Reading a computed binder against a bacterial STAS/SEC14 domain

The target is a STAS/SEC14 domain-containing protein from Alphaproteobacteria, and the sequence shown may be only one domain of it. Every structure and every effect on binding described here came from a prediction model, not from a laboratory test.

Target sequence: MISVETTSNNSILIITPQGPLERQDFETIGKEFDQAIVSSGKVTGLMIKMKSFPGWENFEAIATHLSFVAGHHRLIERIAVATDNSFLKLVPGLASYFVHPKIQVFDLSETEQAISWLETGVR

The site on the target is mostly greasy, with a polar edge. Helical positions supply Phe59, Ile62, His65, Leu66, Val69, Ala70, His73 and Arg74, along with Leu90, Val91, Leu94 and Tyr97. Strand residues Met50 and Ile79 add to it, as do loop residues Ser52 to Asn58, Asn85, Phe87, Leu88 and Phe98 to Pro101.

The binder is a 91-residue minibinder that meets this site with two helices.

Starting design: VEEREGRSGRESRRRARLAQQYFFLEALVGFIDELEDDIERVRRYREENGENGSEESRERIEEELEDLEDEKAYAKILHVFLAAQIAEEAA

Folding the sequences together gives this model.
């Protein structure tokens, strides 16, 4: 279960996981993503705000998550992970292997800095 | 009104969630390994066949590698997300 918000210019999606992820959650994200593409031609940024990763409800949710990434990774310029979880500090090292989206981690208190980075690419 | 269950019931659900999480973790490792094999196969194909191919052929090879590398990197990030969840649940 998730909530999805967009910025006023529809170029940034803000995703807040609310519980274990399900197939329907990715359908919801996909619809919001597609609407943002129609409105502005691209999704400049995606923010994921979470204290902890909620997990997946089942294998179908994992498969859907990976299929979503395979279908959308070229369409996103930047991803910000906003979290206080220390395990998630490993993400920037792994993010250096990405060809398409640039990925950075921010503290939950740094939401404004994360949005600024998603808009400009400058941290 | 929320019903509270005993310690045995809560521990049983925790153990079931952890077992499921470890199973998902193994599935992700297998997926990452398969992506690594695919990347190596495509790299070898490029080295053996790709230098003087058509522009369309070279572009397809590079796009496939980019897709596979991004998929692998993301699967590793999901592995980190899941590892963080397991550490929190086990505490």
């Amino acid at each position: 279960m998730i909530s999805v918000e967009t910025t006023s210019n529809n170029s940034i999606l803000i995703i807040t996981p609310q519980g274990p992820l399900e197939r329907q959650d990715f359908e919801t994200i996909g619809k919001e993503f597609d609407q943002a593409i129609v409105s502005s031609g691209k999704v400049t940024g995606l923010m994921i705000k979470m204290k902890s990763f909620p997990g997946w409800e089942n294998f179908e949710a994992i498969a859907t998550h990976l299929s979503f990434v395979a279908g959308h990774h070229r369409l996103i310029e930047r991803i910000a992970v906003a979290t206080d979880n220390s395990f998630l500090k490993l993400v920037p090292g792994l993010a250096s292997y990405f060809v398409h989206p640039k990925i950075q981690v921010f503290d939950l208190s740094e939401t404004e800095q994360a949005i600024s980075w998603l808009e400009t690419g400058v941290r | 009104v929320e019903e509270r269950e005993g310690r045995s019931g809560r521990e049983s659900r925790r153990r079931a969630r952890l077992a499921q999480q470890y199973f998902f973790l193994e599935a992700l490792v297998g997926f990452i390994d398969e992506l690594e094999d695919d990347i190596e196969r495509v790299r070898r194909y490029r080295e053996e066949n790709g230098e003087n191919g058509s522009e369309e052929s070279r572009e397809r090879i590079e796009e496939e590698l980019e897709d596979l590398e991004d998929e692998k990197a993301y699967a590793k990030i999901l592995h980190v997300f899941l590892a963080a969840q397991i550490a929190e649940e086990a505490a």

In the starting model, Phe24, Ala27, Leu28 and Phe31 on the binder's first helix lay against target Trp56, Asn58, Phe59, Ile62 and Leu66. On its second helix, Glu63, Glu66, Asp67 and Asp70 faced target His73, Arg74 and His100, while Tyr74, Ile77, Leu78 and Phe81 covered the greasy middle.

The first variant combined F24P, A27G and L28M on helix 1 with D67E on helix 2. It is likely a large setback. Phe24 had covered target Trp56, Asn58, Phe59 and Ile62, with Ala27 on Phe59 and Leu28 on Trp56; Asp67 had bonded to His73 and Arg74. The model found no reliable pose for the variant, so its contacts can't be read. Proline and glycine both tend to disrupt helices, which may have contributed. The starting design remained the best.

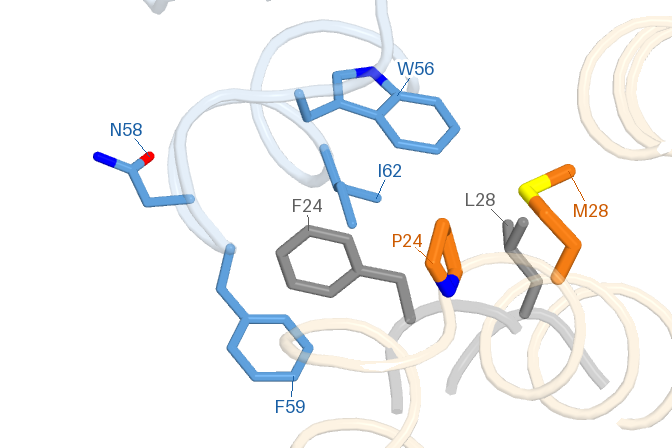
F24P and L28M near target Trp56, Asn58, Phe59 and Ile62, with the variant laid onto the earlier design's pose; the old side chains are gray, the new ones orange and the target's residues blue. Here and below, any dashes link polar atoms that lie close in one sampled model; some don't hold up in repeat predictions, and the text doesn't count them.

Next came F24I, F31R, I77V and L82M. So, this variant versus the best design so far: it was predicted to bind far weaker. Phe31 had rested on target Leu66, Ile77 on Val91, Leu94 and Phe98, and Leu82 on Trp56. Again no dependable pose emerged. One plausible factor is F31R, which put a charge where the target offers a leucine. The substitutions were dropped.

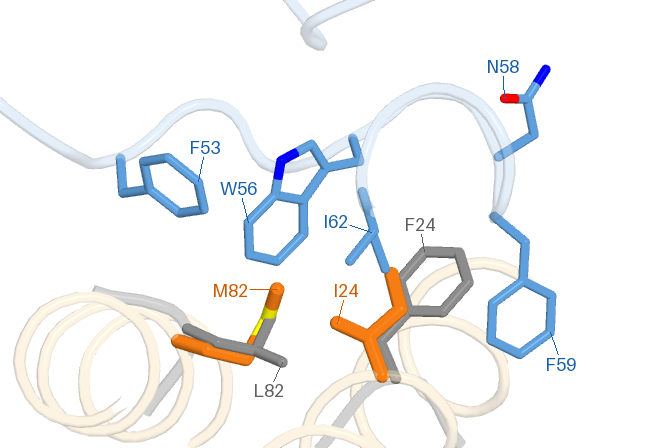
F24I and L82M near target Phe53, Trp56, Asn58, Phe59 and Ile62, with the variant laid onto the earlier design's pose.

V80A and A84G, both on helix 2, vs. the best design so far: stronger, by prediction. Val80 had sat against target Leu90 and Ala84 against Phe87; their smaller replacements made only slight contact, Ala80 with Phe87 and Leu94, Gly84 with Phe87. Nearby, Leu78 gained Phe53, and the hydrogen bond from Gln85 moved from the backbone of Pro54 to that of Phe53. Tyr74 lost His65 and Lys76 lost Leu94, so the contacts don't clearly explain the gain. Both substitutions were carried forward.

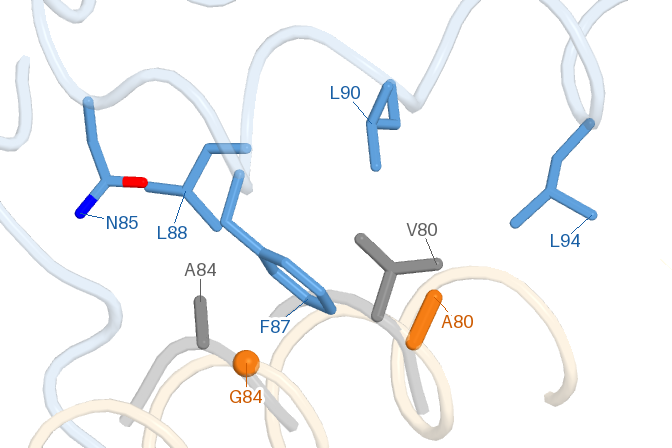
V80A and A84G near target Asn85, Phe87, Leu88, Leu90 and Leu94.

The following variant held R17L on helix 1 and Y74H, I77L and E88L on helix 2. If I had to sum it up in a word, it'd be worse, and by a large predicted margin. Arg17 had no steady contact to lose. Tyr74 had lain on target Val69, Ile79, Phe98 and Pro101, Ile77 on Leu94 and Phe98, and Glu88 had hydrogen-bonded to Asn85. The new pose was too uncertain to interpret, though leucine at 88 could not have kept that side-chain hydrogen bond. The best design was unchanged.

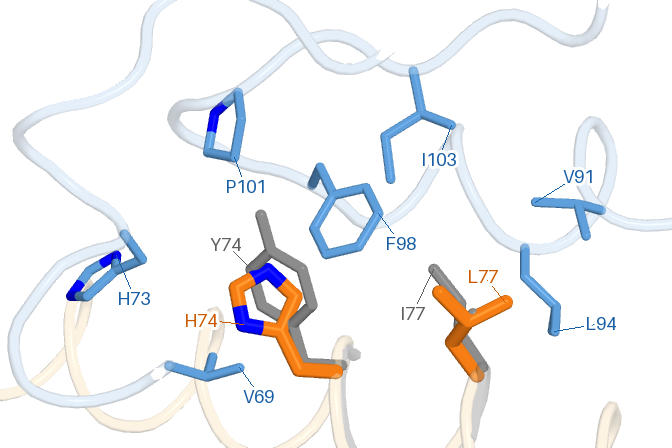
Y74H and I77L near target Val69, His73, Val91, Leu94, Phe98, Pro101 and Ile103, with the variant laid onto the earlier design's pose.

F81K with G84I, on helix 2, is likely a severe setback. Phe81 had filled a pocket lined by target Met50, Phe53, Leu88 and Val91, while Gly84 only grazed Phe87. The variant gave no trustworthy pose. A charged lysine is a poor match for such greasy surroundings, which may be part of the reason, but G84I changed too. Neither was kept.

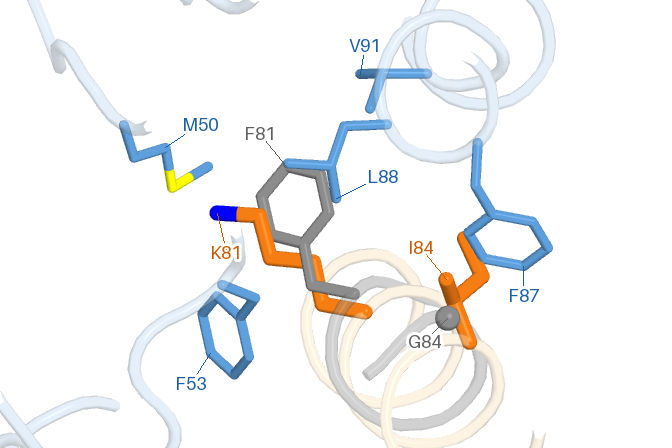
F81K and G84I near target Met50, Phe53, Phe87, Leu88 and Val91, with the variant laid onto the earlier design's pose.

F24M and F81I altered one aromatic residue on each helix. So, this variant versus the best design so far: far weaker binding was predicted. Met24 kept target Trp56 and Asn58 but lost Phe59 and Ile62; Ile81 kept Phe53, Leu88 and Val91 but lost Met50. Elsewhere, the Glu63 backbone hydrogen bond to Arg74 disappeared, as did Asp67's contact with His73 and Asp70's with Val99. Tyr74, Ala75 and Gln85 picked up His65, Leu66 and Ser52. The smaller reach of the two new side chains probably mattered, and both were set aside.

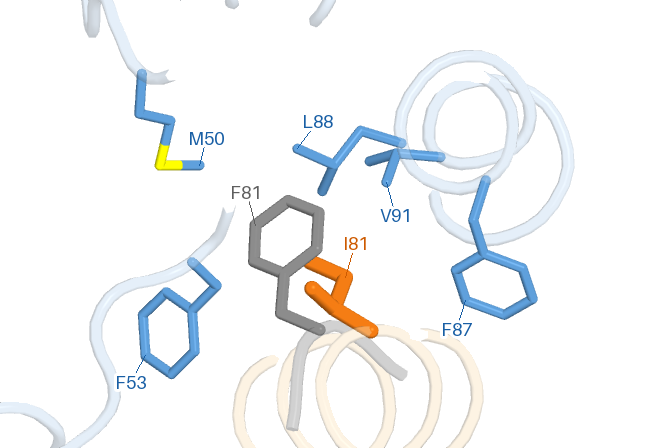
F81I near target Met50, Phe53, Phe87, Leu88 and Val91.

F31Y on helix 1 and E69Y on helix 2 vs. the best design so far: stronger, by prediction. Tyr31 stayed on target Leu66, as Phe31 had. Glu69 had touched nothing steadily, whereas Tyr69 brushed Tyr97 and Val99. Gln85 also regained a hydrogen bond to the backbone of Pro54. The new aromatic ring at 69 may have helped, but the two substitutions weren't separated. Both joined the best design.

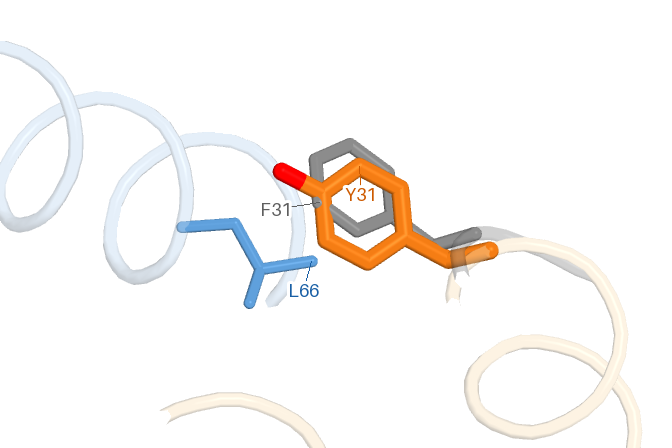
F31Y near target Leu66.

D67T was tested alone on helix 2. In a word, it'd be worse, according to the model. Asp67 had hydrogen-bonded to target His73 and formed a salt bridge with Arg74. Thr67 still touched His73 and hydrogen-bonded to Arg74, but being uncharged it could not keep the salt bridge, a likely reason for the loss. Asp67 stayed.

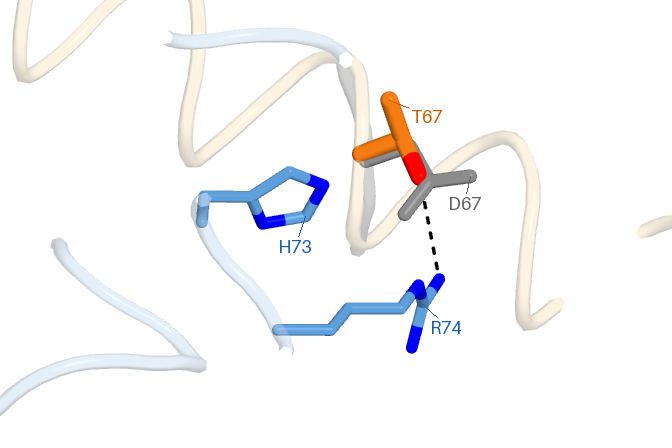
D67T near target His73 and Arg74.

F24S and G84W, one on each helix, are together likely a major setback. Phe24 still had its four partners, target Trp56, Asn58, Phe59 and Ile62, and Gly84 its faint touch on Phe87. No pose could be trusted afterward. Serine is too small to cover what Phe24 covered, and tryptophan is far bulkier than glycine; either could have hurt. The best design stood.

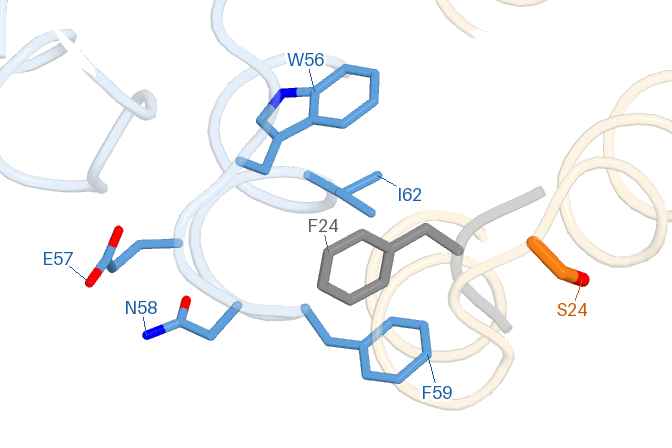
F24S near target Trp56, Glu57, Asn58, Phe59 and Ile62, with the variant laid onto the earlier design's pose.

F23Y on helix 1 was then paired with D67L on helix 2. So, this variant versus the best design so far: the model expected it to bind far weaker. Tyr23 kept only a light touch on target Phe59, which Phe23 had packed against. Leu67 lost His73 and Arg74 altogether, merely grazing Ala70 and Gly71. Glu66 let go of Val99 and His100, and Asp70 lost its hydrogen bond to the backbone of Val99, while Leu78 gained Leu66. Losing the acid at 67 is the likelier cause, though not an isolated one. Neither substitution was retained.

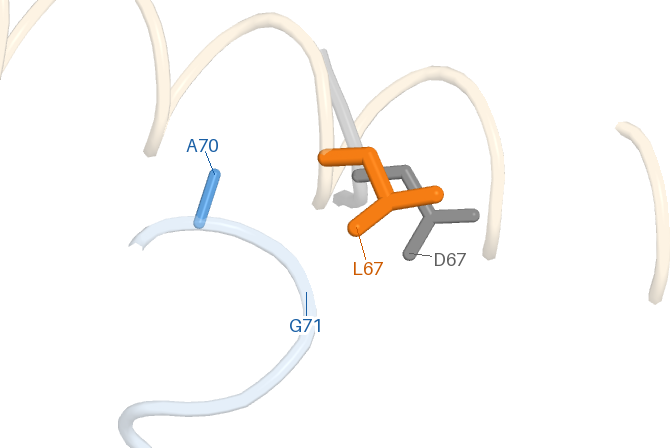
D67L near target Ala70 and Gly71, with the old binder laid onto the new pose.

Y31L on helix 1 and E71I on helix 2 vs. the best design so far: weaker, by prediction. Yet Leu31 held target Leu66 and added Phe59, and Ile71 stayed on Ala70 just as Glu71 had. Leu28 gained Ile62 and Ala75 gained Leu66. These contacts don't explain the drop. The best design kept Tyr31 and Glu71.

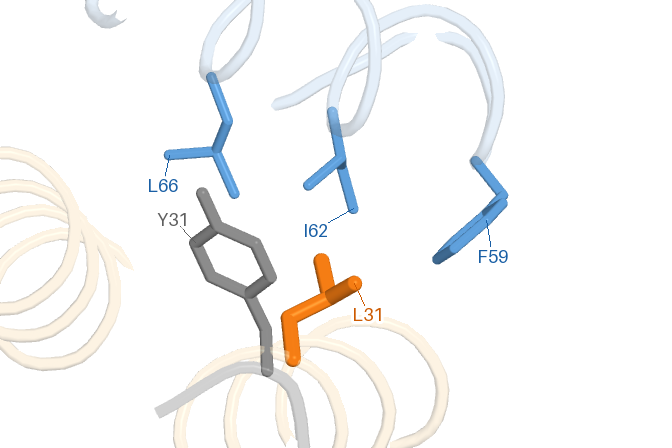
Y31L near target Phe59, Ile62 and Leu66.

L28I came with E71S. If one word had to do, it'd be worse, again as predicted. Leu28 had lain on target Trp56 and Leu66; Ile28 kept only Trp56. Ser71 barely reached Ala70. Tyr74 swapped Ile79 and Pro101 for packing and a hydrogen bond with His65, and Asp70 gained Phe98. The lost greasy contacts may account for the result, and the variant was passed over.

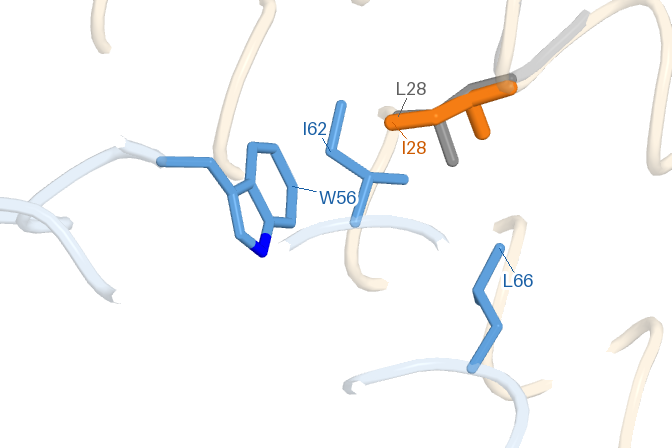
L28I near target Trp56, Ile62 and Leu66.

F24Q and D70F, on helices 1 and 2, are together likely a heavy setback. Gln24 hydrogen-bonded to the backbone of target Trp56 and still lay on that residue, but lost Asn58, Phe59 and Ile62. Asp70 had hydrogen-bonded to His73 and His100 and to the backbone of Val99 and His100. Phe70 gave up all of those for packing on Val69, His73, Phe98 and Pro101. Glu66 lost Val99 and His100, and Asp67 lost its packing on His73. Gains by Tyr31, Glu71 and Tyr74 at Ala63, Leu66 and His65 evidently didn't compensate. Phenylalanine's inability to replace the acid's hydrogen bonds is a reasonable suspect. The best design was left alone.

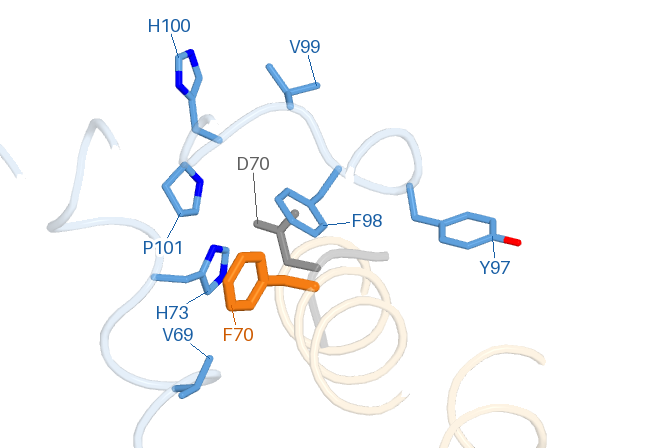
D70F near target Val69, His73, Tyr97, Phe98, Val99, His100 and Pro101.

E63W, D70Q, E71M and L78I all fell on helix 2. So, this variant versus the best design so far: far weaker, in the model's estimate. Trp63 preserved Glu63's packing and backbone hydrogen bond to target Arg74, and Met71 extended from Ala70 to Leu66 and Val69. Gln70 kept a hydrogen bond to the backbone of His100 but lost those to the side chains of His73 and His100. Ile78 traded His65 for Leu66. Phe24 and Leu28 both came off Trp56, and Ala73 came off Tyr97, while Phe81 gained Trp56 and Phe87. Gln70's missing charge may have contributed; four changes at once allow no firmer reading. None was adopted.

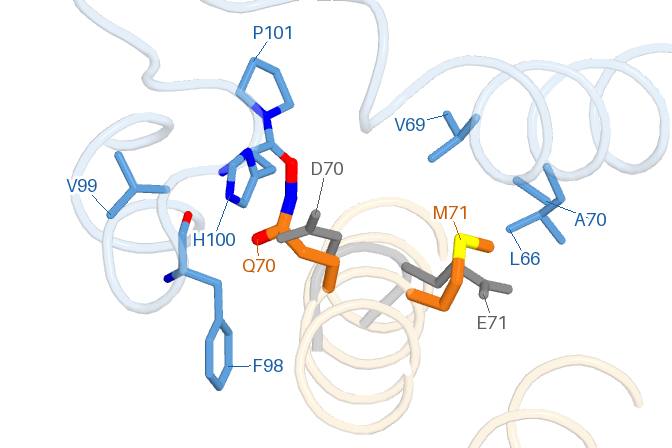
D70Q and E71M near target Leu66, Val69, Ala70, Phe98, Val99, His100 and Pro101.

L28R, Y31F, D70E and A87E vs. the best design so far: much weaker, by prediction. Leu28 and Tyr31 had met target Leu66, with Leu28 also on Trp56; Asp70 had its hydrogen bonds to His73 and His100, and Ala87 sat on Phe87. No convincing pose came back. L28R and A87E placed charges against greasy residues, a possible reason. D70E kept the charge but lengthened the side chain, and its own effect can't be extracted. The variant was discarded.

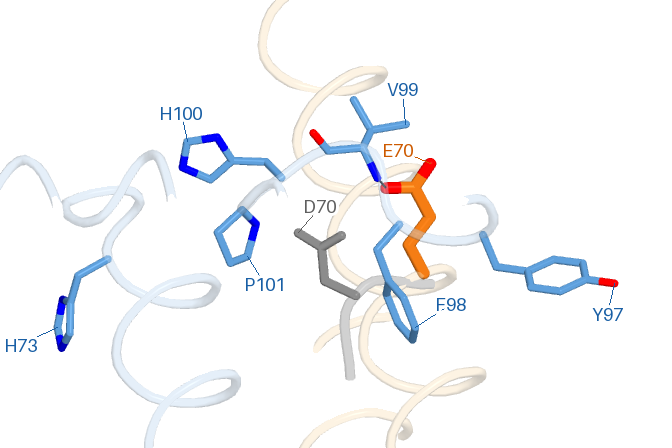
D70E near target His73, Tyr97, Phe98, Val99, His100 and Pro101.

F24L and L78I changed the shape of one greasy residue on each helix. In a word, it'd be worse, with a large predicted drop. Phe24 had spanned target Trp56, Asn58, Phe59 and Ile62, and Leu78 had touched Trp56 and His65. The model offered no solid pose. Leucine is smaller than phenylalanine and lacks its ring, so poorer coverage is a fair guess. Phe24 and Leu78 stayed.

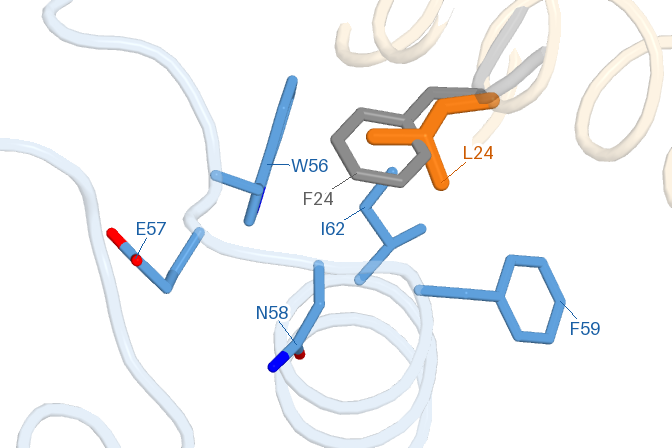
F24L near target Trp56, Glu57, Asn58, Phe59 and Ile62.

I77L, this time alone on helix 2, is likely an improvement. Leu77 rested on target Val91, Leu94 and Phe98, exactly as Ile77 had, and the only listed change elsewhere was that Glu66 lost His100. The contacts therefore don't explain the gain; a subtler difference in fit between two side chains of equal size is possible. Leu77 entered the best design.

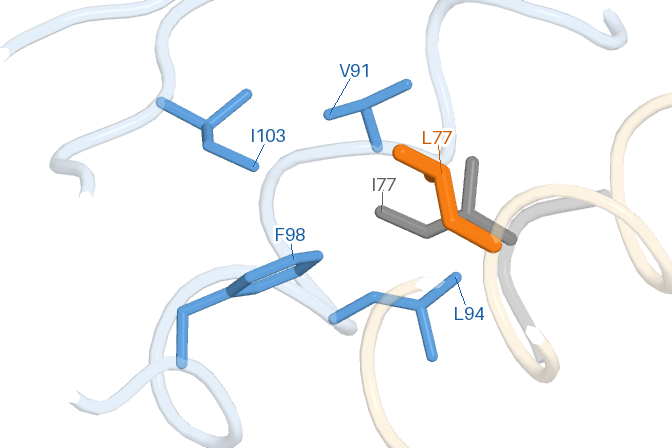
I77L near target Val91, Leu94, Phe98 and Ile103.

The next variant joined F23A and F24Q on helix 1 to E71M and A80G on helix 2. So, this variant versus the best design so far: it was predicted to bind tighter. Ala23 touched target Phe59 as lightly as Phe23 had. Gln24 gave up packing on Trp56 and Asn58 but kept Phe59 and Ile62 and hydrogen-bonded to the backbone of Trp56. Met71 covered Leu66 and Val69 as well as Ala70, whereas Glu71 had reached only Ala70. Gly80 grazed Leu90 instead of Leu94. Leu77 and Phe81 both gained Leu90, and Glu88 gained a hydrogen bond to Ser52; Tyr74 lost His73 and Leu78 lost Phe53. Methionine's longer greasy side chain plausibly helped, but the four weren't tested apart. All were carried forward.

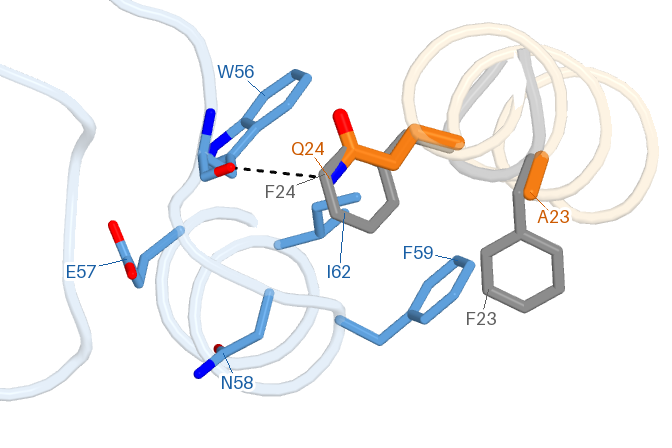
F24Q and F23A near target Trp56, Glu57, Asn58, Phe59 and Ile62.

That variant was the best of the run, predicted to bind far better than the starting design, with a confident modelled interface.

Final design: VEEREGRSGRESRRRARLAQQYAQLEALVGYIDELEDDIERVRRYREENGENGSEESRERIEEELEDLYDMKAYAKLLHGFLAGQIAEEAA

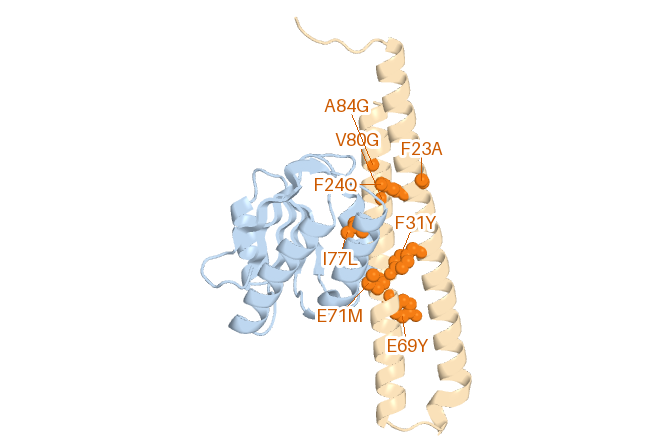
The whole final complex, with the target in pale blue, the binder in pale orange and the side chains that differ from the start as orange spheres.

What the predictions favor is a greasy second helix with an acidic end. Phe81 covers target Met50, Phe53, Leu88, Leu90 and Val91, and both replacements tried there, lysine and isoleucine, came in variants that fell far behind. Leucine suits position 77, the clearest gain because it was also tested alone; the earlier failure containing I77L carried three other changes. Leu78 and Tyr74 belong to the same surface, and substitutions there appeared only in losing variants, never singly.

Near target His73, Arg74 and His100, the predictions favor acids on the binder. Asp67 has the best support, since D67T alone was worse. Asp70 makes several hydrogen bonds, and phenylalanine, glutamine and glutamate there all accompanied large losses, though always with other changes.

On the first helix, a greasy residue at 28 and an aromatic one at 31 look sensible for Trp56 and Leu66, with less certainty. Position 24 is less strict than it first seems: proline, isoleucine, methionine, serine and leucine all sat in losing variants, while glutamine appeared in one loss and in the final design. Methionine at 71 has the same mixed record, so its value seems to depend on its companions.

Small residues look acceptable at 80 and 84, where alanine or glycine came with gains and isoleucine or tryptophan at 84 came with large losses. The things to avoid, on this evidence, are charges facing the greasy patch, loss of the acid at 67, and bulk at 84.